# Shaping a helical minibinder against ZapA

The starting design is a three-helix minibinder of 68 residues, modelled on the cell division protein ZapA from Gammaproteobacteria.

Target sequence: MSREGVKVVIMDRQFTVACKKNEQDDLLDAAAHLDKQLRVVQAQSKVVGLEHCAIITALNLSNELLQLRRSSQVPGDLNARLQALTARVEKAVSRNQSDETA

Starting binder: MSEEEEREVRLALLIFRILFAILADSSDDSEETRRRLLEIIRSVFEALAPDASPELREEFEELLEEYS

Binder helix 1 lays Leu14, Ile18, Leu19 and Ile22 across a largely nonpolar surface that includes ZapA Ile10, Phe15, Leu27 and Leu34. Helix 2 sets Leu37, Ile40 and Val44 along a stretch containing ZapA Leu59, Ser62 and Leu85, while helix 3 offers salt bridges at the edge.

All structures and binding effects described here are inferred by computation, not observed in experiments. Substitutions are always in the binder, and each candidate is built from and compared with the running best, initially the starting design.

## Candidate 1

L11R/A21V/E55K is predicted to bind far more tightly. Arg11 forms a salt bridge with ZapA Asp29 and rests against the target's His33, where leucine had no lasting contact. Val21 packs against ZapA Phe15 and Val17, which alanine only grazed. Lys55 gives up a salt bridge to ZapA Lys20. The first two changes plausibly outweigh that loss, though none is tested alone. All three carry forward into the new running best.

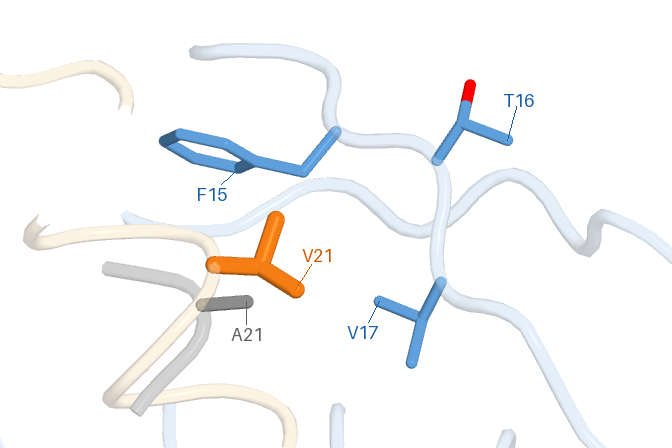
A21V is shown beside ZapA Phe15, Thr16 and Val17, with the old side chain gray, the new one orange and target residues blue. The close-ups each come from a single predicted structure, whose polar contacts are dashed; a bond that most other predictions lack is treated as absent in the text.

## Candidate 2

With E5D/T33H/V44H, the design is predicted to bind more weakly. Asp5 pairs with ZapA Arg69, but His33 loses threonine's hydrogen bond to ZapA Glu51. His44 trades packing on target Leu65 for contacts around Leu59 and Ser62. The whole binder shifts, making any single cause hard to assign.

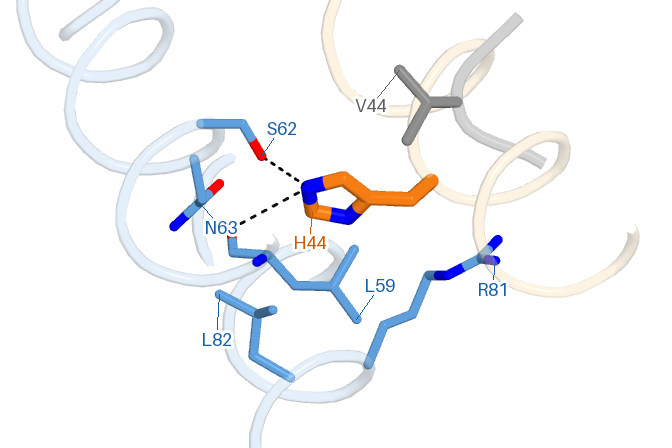
V44H is shown near ZapA Leu59, Ser62 and Asn63, with the old binder overlaid on the new pose.

## Candidate 3

L14S is predicted to bind more weakly. Leucine lies against ZapA Asp26 and Leu27, whereas serine merely brushes the target's Ala30. The small polar side chain probably leaves this patch uncovered.

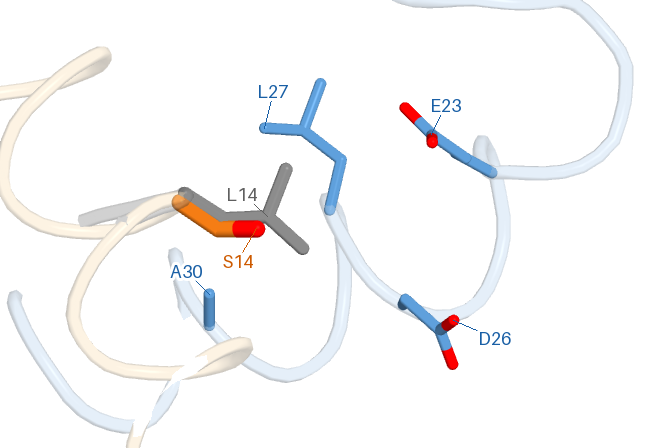
L14S is shown with ZapA Asp26, Leu27 and Ala30.

## Candidate 4

Weaker binding is predicted for E5Q/L14N/E62D. Gln5 settles against ZapA Leu68, but Asn14 only skims the surface leucine covered. Asp62, shorter than glutamate, loses the salt bridge to ZapA Arg3, although binder Glu66 picks it up. The result is consistent with a nonpolar preference at position 14.

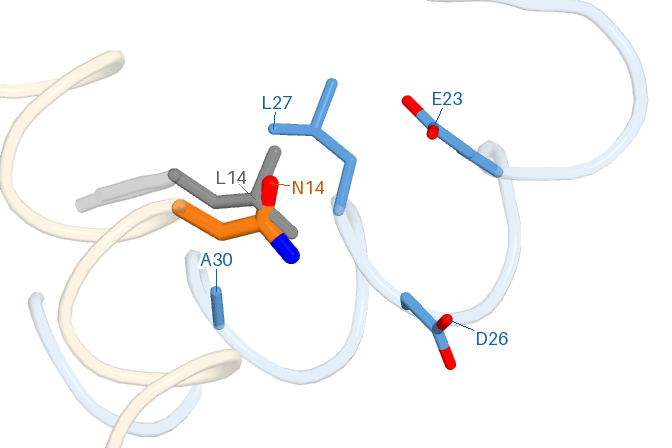
L14N is shown with ZapA Asp26, Leu27 and Ala30.

## Candidate 5

V44G is predicted to bind far more weakly. Valine fits against ZapA Ser62 and Leu65, and glycine hardly reaches either. A new backbone hydrogen bond from binder Ile40 to ZapA Ser62 does not compensate. Glycine likely leaves a gap and may also loosen helix 2.

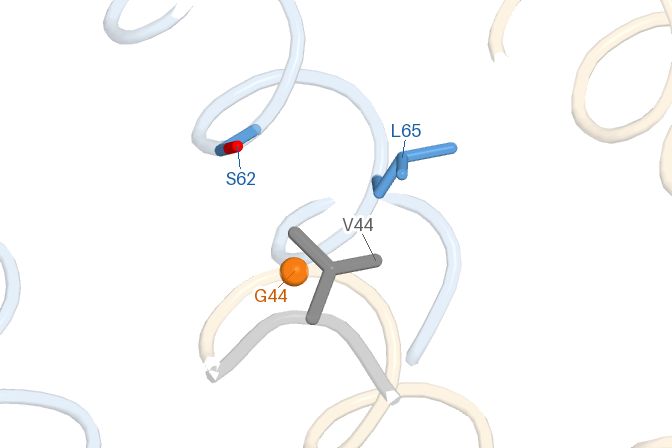
V44G is shown beside ZapA Ser62 and Leu65.

## Candidate 6

For L14I/I15V/L37I, predicted binding is much weaker. The contacts offer little explanation: Ile14 keeps leucine's partners and adds ZapA Ala30, Val15 retains target Ala30, Leu34 and Leu61, and Ile37 gains packing on ZapA Ala54 and Ala58. Binder Arg11 does leave ZapA His33. Extra branching near the backbone may strain the helices, but that is conjecture.

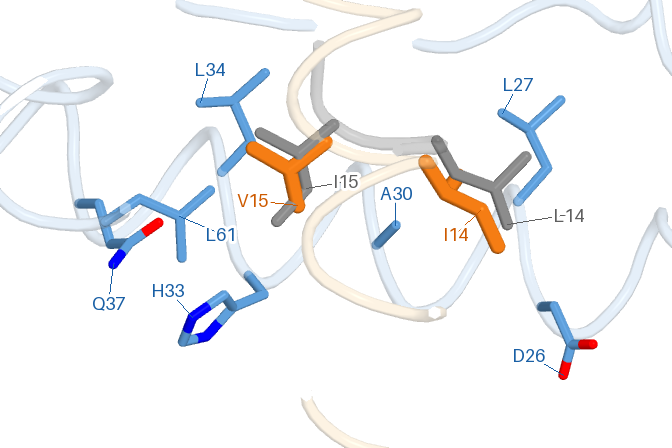
I15V and L14I are shown among ZapA Leu27, Ala30, Leu34 and Leu61.

## Candidate 7

R11T/R17E/D25T is predicted to bind far more weakly. Glu17 turns a like-charge encounter with ZapA Arg3 into a salt bridge. However, Thr11 loses the target's Asp29 and His33, and Thr25 loses the salt bridge to ZapA Arg13 and most contact with its Phe15. Threonine's short, neutral side chain probably cannot replace either charged residue.

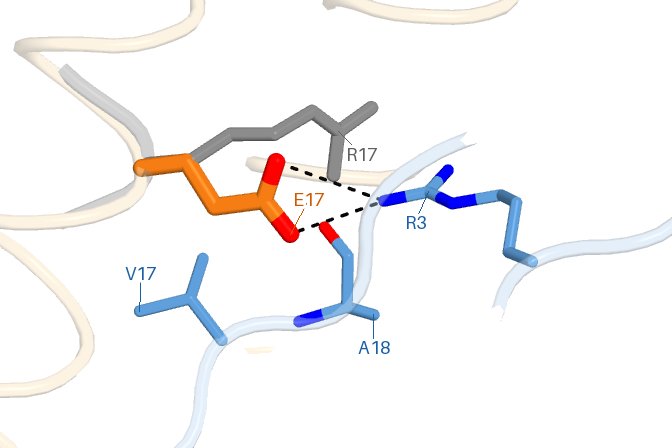
R17E is shown near ZapA Arg3, Val17 and Ala18.

## Candidate 8

L37E brings a large drop in predicted binding. Leucine touches ZapA Ile55 and Ala58 only lightly, but glutamate finds no stable partner. The binder moves, and its Arg11 and Ala12 lose packing. A charge is probably costly in these nonpolar surroundings, even where direct contact is slight.

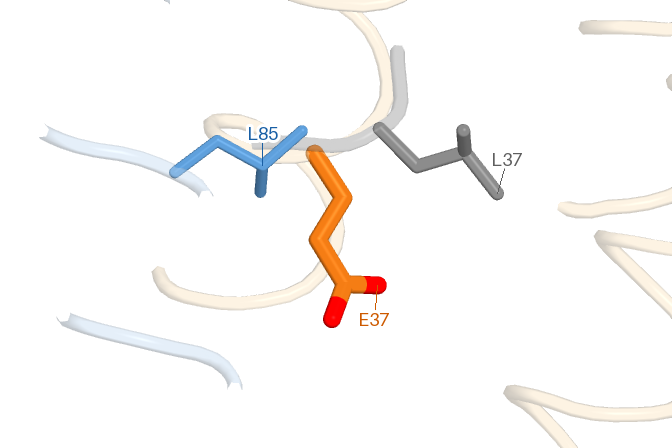
L37E is shown near ZapA Leu85, with the old binder overlaid on the new pose.

## Candidate 9

The R17W/R36M/V44Y candidate is predicted to bind more weakly. Trp17 and Met36 remove positive charges near ZapA Arg3 and Arg88, and methionine packs around the target's Leu85. Tryptophan makes little contact, while Tyr44 keeps ZapA Leu65 and exchanges Ser62 for Leu78. Binder Arg11 and Ala12 lose packing, so the added bulk may unsettle helix 1.

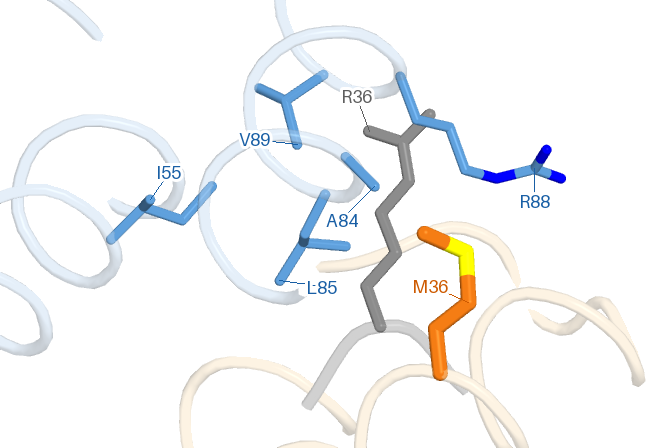
R36M is shown with ZapA Ala84, Leu85 and Arg88.

## Candidate 10

E8L leaves predicted binding essentially unchanged. Leucine packs on ZapA Leu68, which glutamate only grazed, while binder Glu39 loses contact with ZapA Leu85. Extra nonpolar contact at this end of helix 1 seems to add little, and the substitution is not kept.

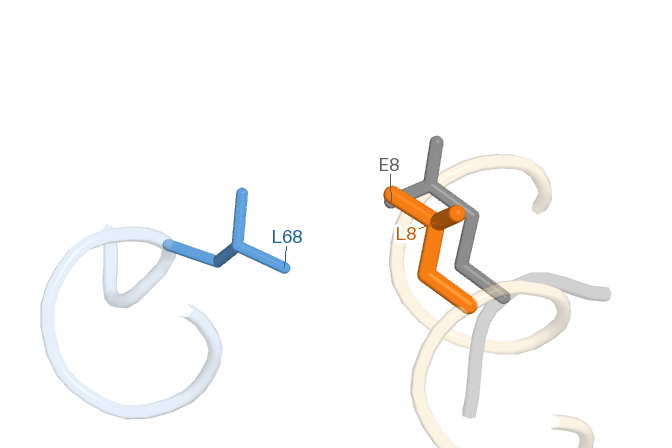
E8L is shown beside ZapA Leu68.

## Candidate 11

I40H is predicted to bind far more weakly. Isoleucine covers ZapA Ile55, Ala58 and Leu59, while histidine abandons them for the target's Leu82. Its polar ring is probably a poor match for this leucine-rich surface.

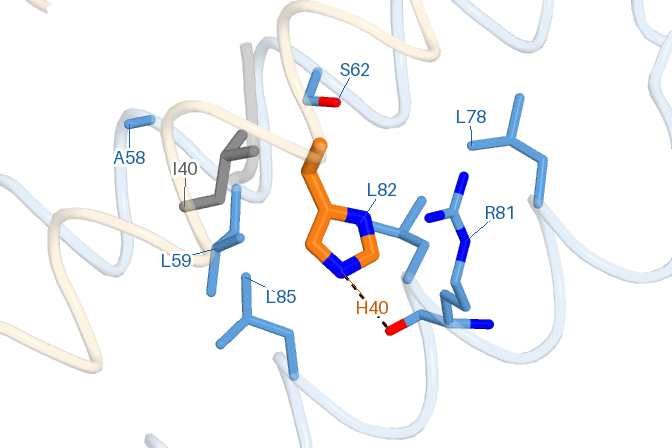
I40H is shown among ZapA Ala58, Leu59, Leu82 and Leu85.

## Candidate 12

Much weaker binding is predicted for V9Q. Valine and glutamine both have only glancing contact with ZapA Leu65, so the local contacts do not explain the result. Binder Thr33 and Ile40 lose packing elsewhere, hinting at an indirect effect on how the helices sit.

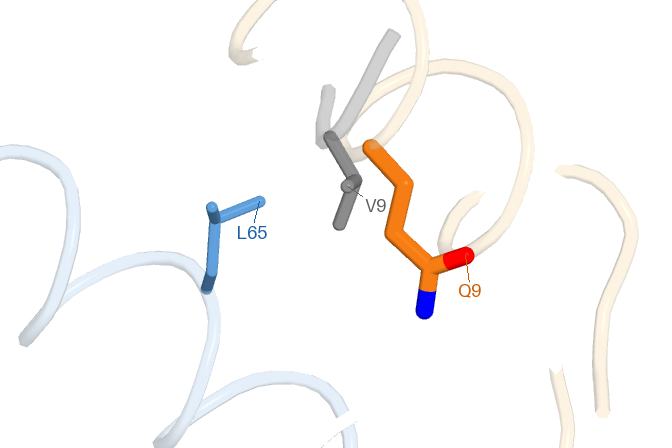
V9Q is shown beside ZapA Leu65.

## Candidate 13

I40F is predicted to bind about as tightly as the running best. Phenylalanine keeps ZapA Leu59 and extends toward its Leu78, Leu82 and Leu85, while binder Thr33 loses packing on target Glu51 and Ile55. Set beside I40H, this suggests that the site accepts a ring if it is nonpolar. Ile40 stays.

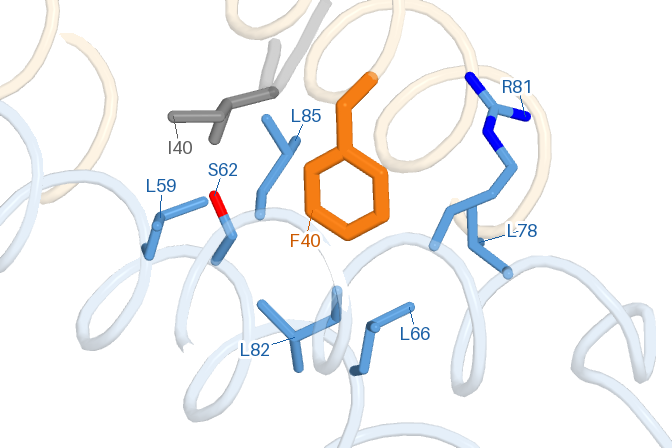
I40F is shown among ZapA Leu59, Leu78, Leu82 and Leu85.

## Candidate 14

I15M is predicted to bind more tightly. Methionine preserves isoleucine's packing on ZapA Ala30, Leu34 and Leu61 and also reaches the target's His33. Neighboring binder Phe16 gains ZapA Leu65, though some helix 2 contacts lapse. The longer, unbranched side chain probably follows this surface better, and it joins the running best.

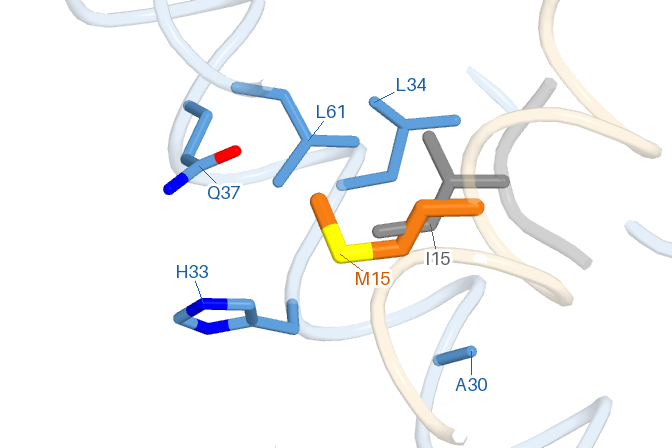
I15M is shown among ZapA Ala30, His33, Leu34 and Leu61.

## Candidate 15

With S26E/R36M/V44G, the design is predicted to bind far more weakly. Glu26 exchanges serine's hydrogen bond to ZapA Glu51 for a salt bridge to its Arg13, and Met36 removes a like charge near target Arg88. Gly44 hydrogen-bonds through its backbone to ZapA Ser62 but forfeits packing on Leu65 and Leu66. Given candidate 5, glycine is the likeliest cause.

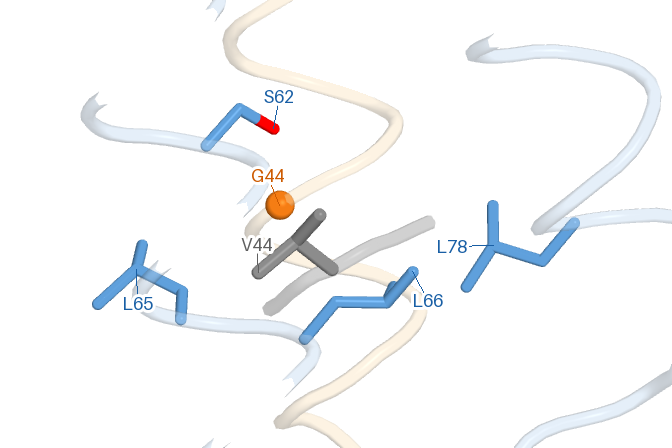
V44G is shown near ZapA Ser62, Leu65 and Leu66.

## Candidate 16

Predicted binding falls sharply with L19W/E32W/I40Y. Trp19 exchanges ZapA Ala54 for Leu61, Trp32 leans on the target's Arg88, and Tyr40 adds ZapA Leu59 and Leu82 while leaving Arg81. Binder Arg11 and Ala12 lose packing. Crowding by the large rings, or burial of tyrosine's hydroxyl, could be responsible, but these effects cannot be separated.

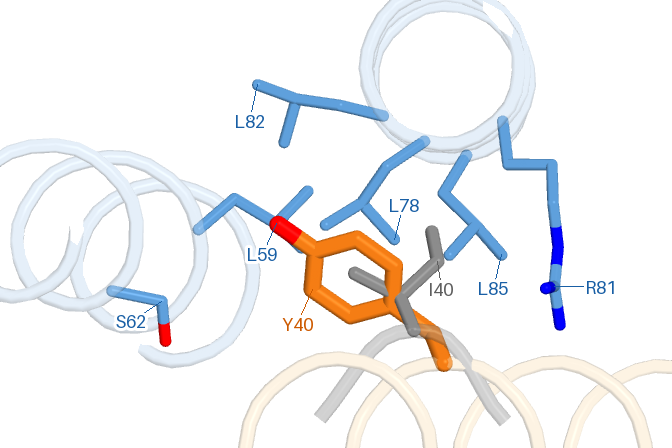
I40Y is shown among ZapA Leu59, Leu78, Leu82 and Leu85.

## Candidate 17

V44G, now alone on the Met15 background, is predicted to bind far more weakly. Valine's packing on ZapA Leu65 and Leu66 gives way to faint contact with the target's Ser62 and Leu65. As in candidate 5, a backbone hydrogen bond from binder Ile40 appears unable to replace the missing side chain.

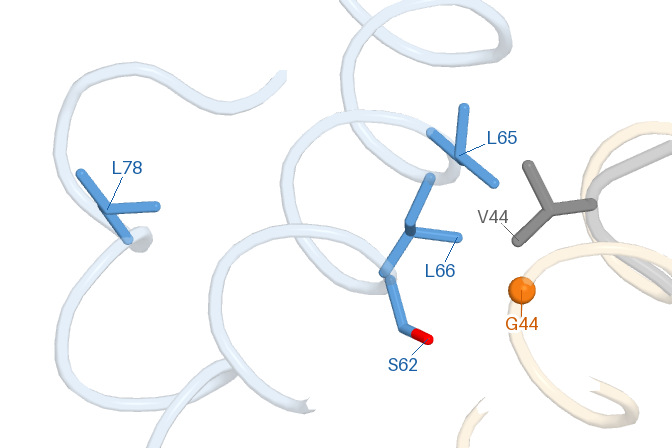
V44G is shown with ZapA Ser62, Leu65, Leu66 and Leu78.

## What the predictions favor for ZapA

The best design overall is candidate 14, carrying L11R/I15M/A21V/E55K. It is predicted to bind far more tightly than the starting design, and its interface is modelled with confidence.

Final binder: MSEEEEREVRRALLMFRILFVILADSSDDSEETRRRLLEIIRSVFEALAPDASPKLREEFEELLEEYS

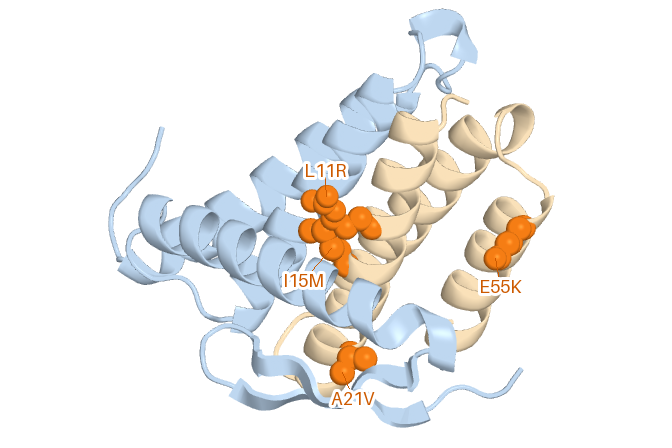
The final complex shows ZapA in pale blue and the binder in pale orange, with side chains that differ from the start as orange spheres.

The predictions favor a continuous nonpolar face on binder helix 1: leucine at position 14 against ZapA Leu27, flexible methionine at 15 reaching ZapA His33, and Phe16, Ile18, Leu19, Val21 and Ile22 covering the adjoining surface. On helix 2, they favor leucine at 37, isoleucine or phenylalanine at 40, and compact valine at 44 against ZapA Leu65 and Leu66.

At the rim, binder Asp25 pairs with ZapA Arg13, and Glu62 with ZapA Arg3. Binder Arg11 packs on the target's Ala30 and His33, although its salt bridge is absent from the final model. Support for these residues, and for Val21, comes only from combined substitutions.

The clearest things to avoid are serine at binder position 14, glutamate at 37, histidine at 40, glycine at 44 and, for less evident reasons, glutamine at 9. Candidates that add several large rings at once also fare poorly, and in these predictions a new salt bridge seldom makes up for lost packing.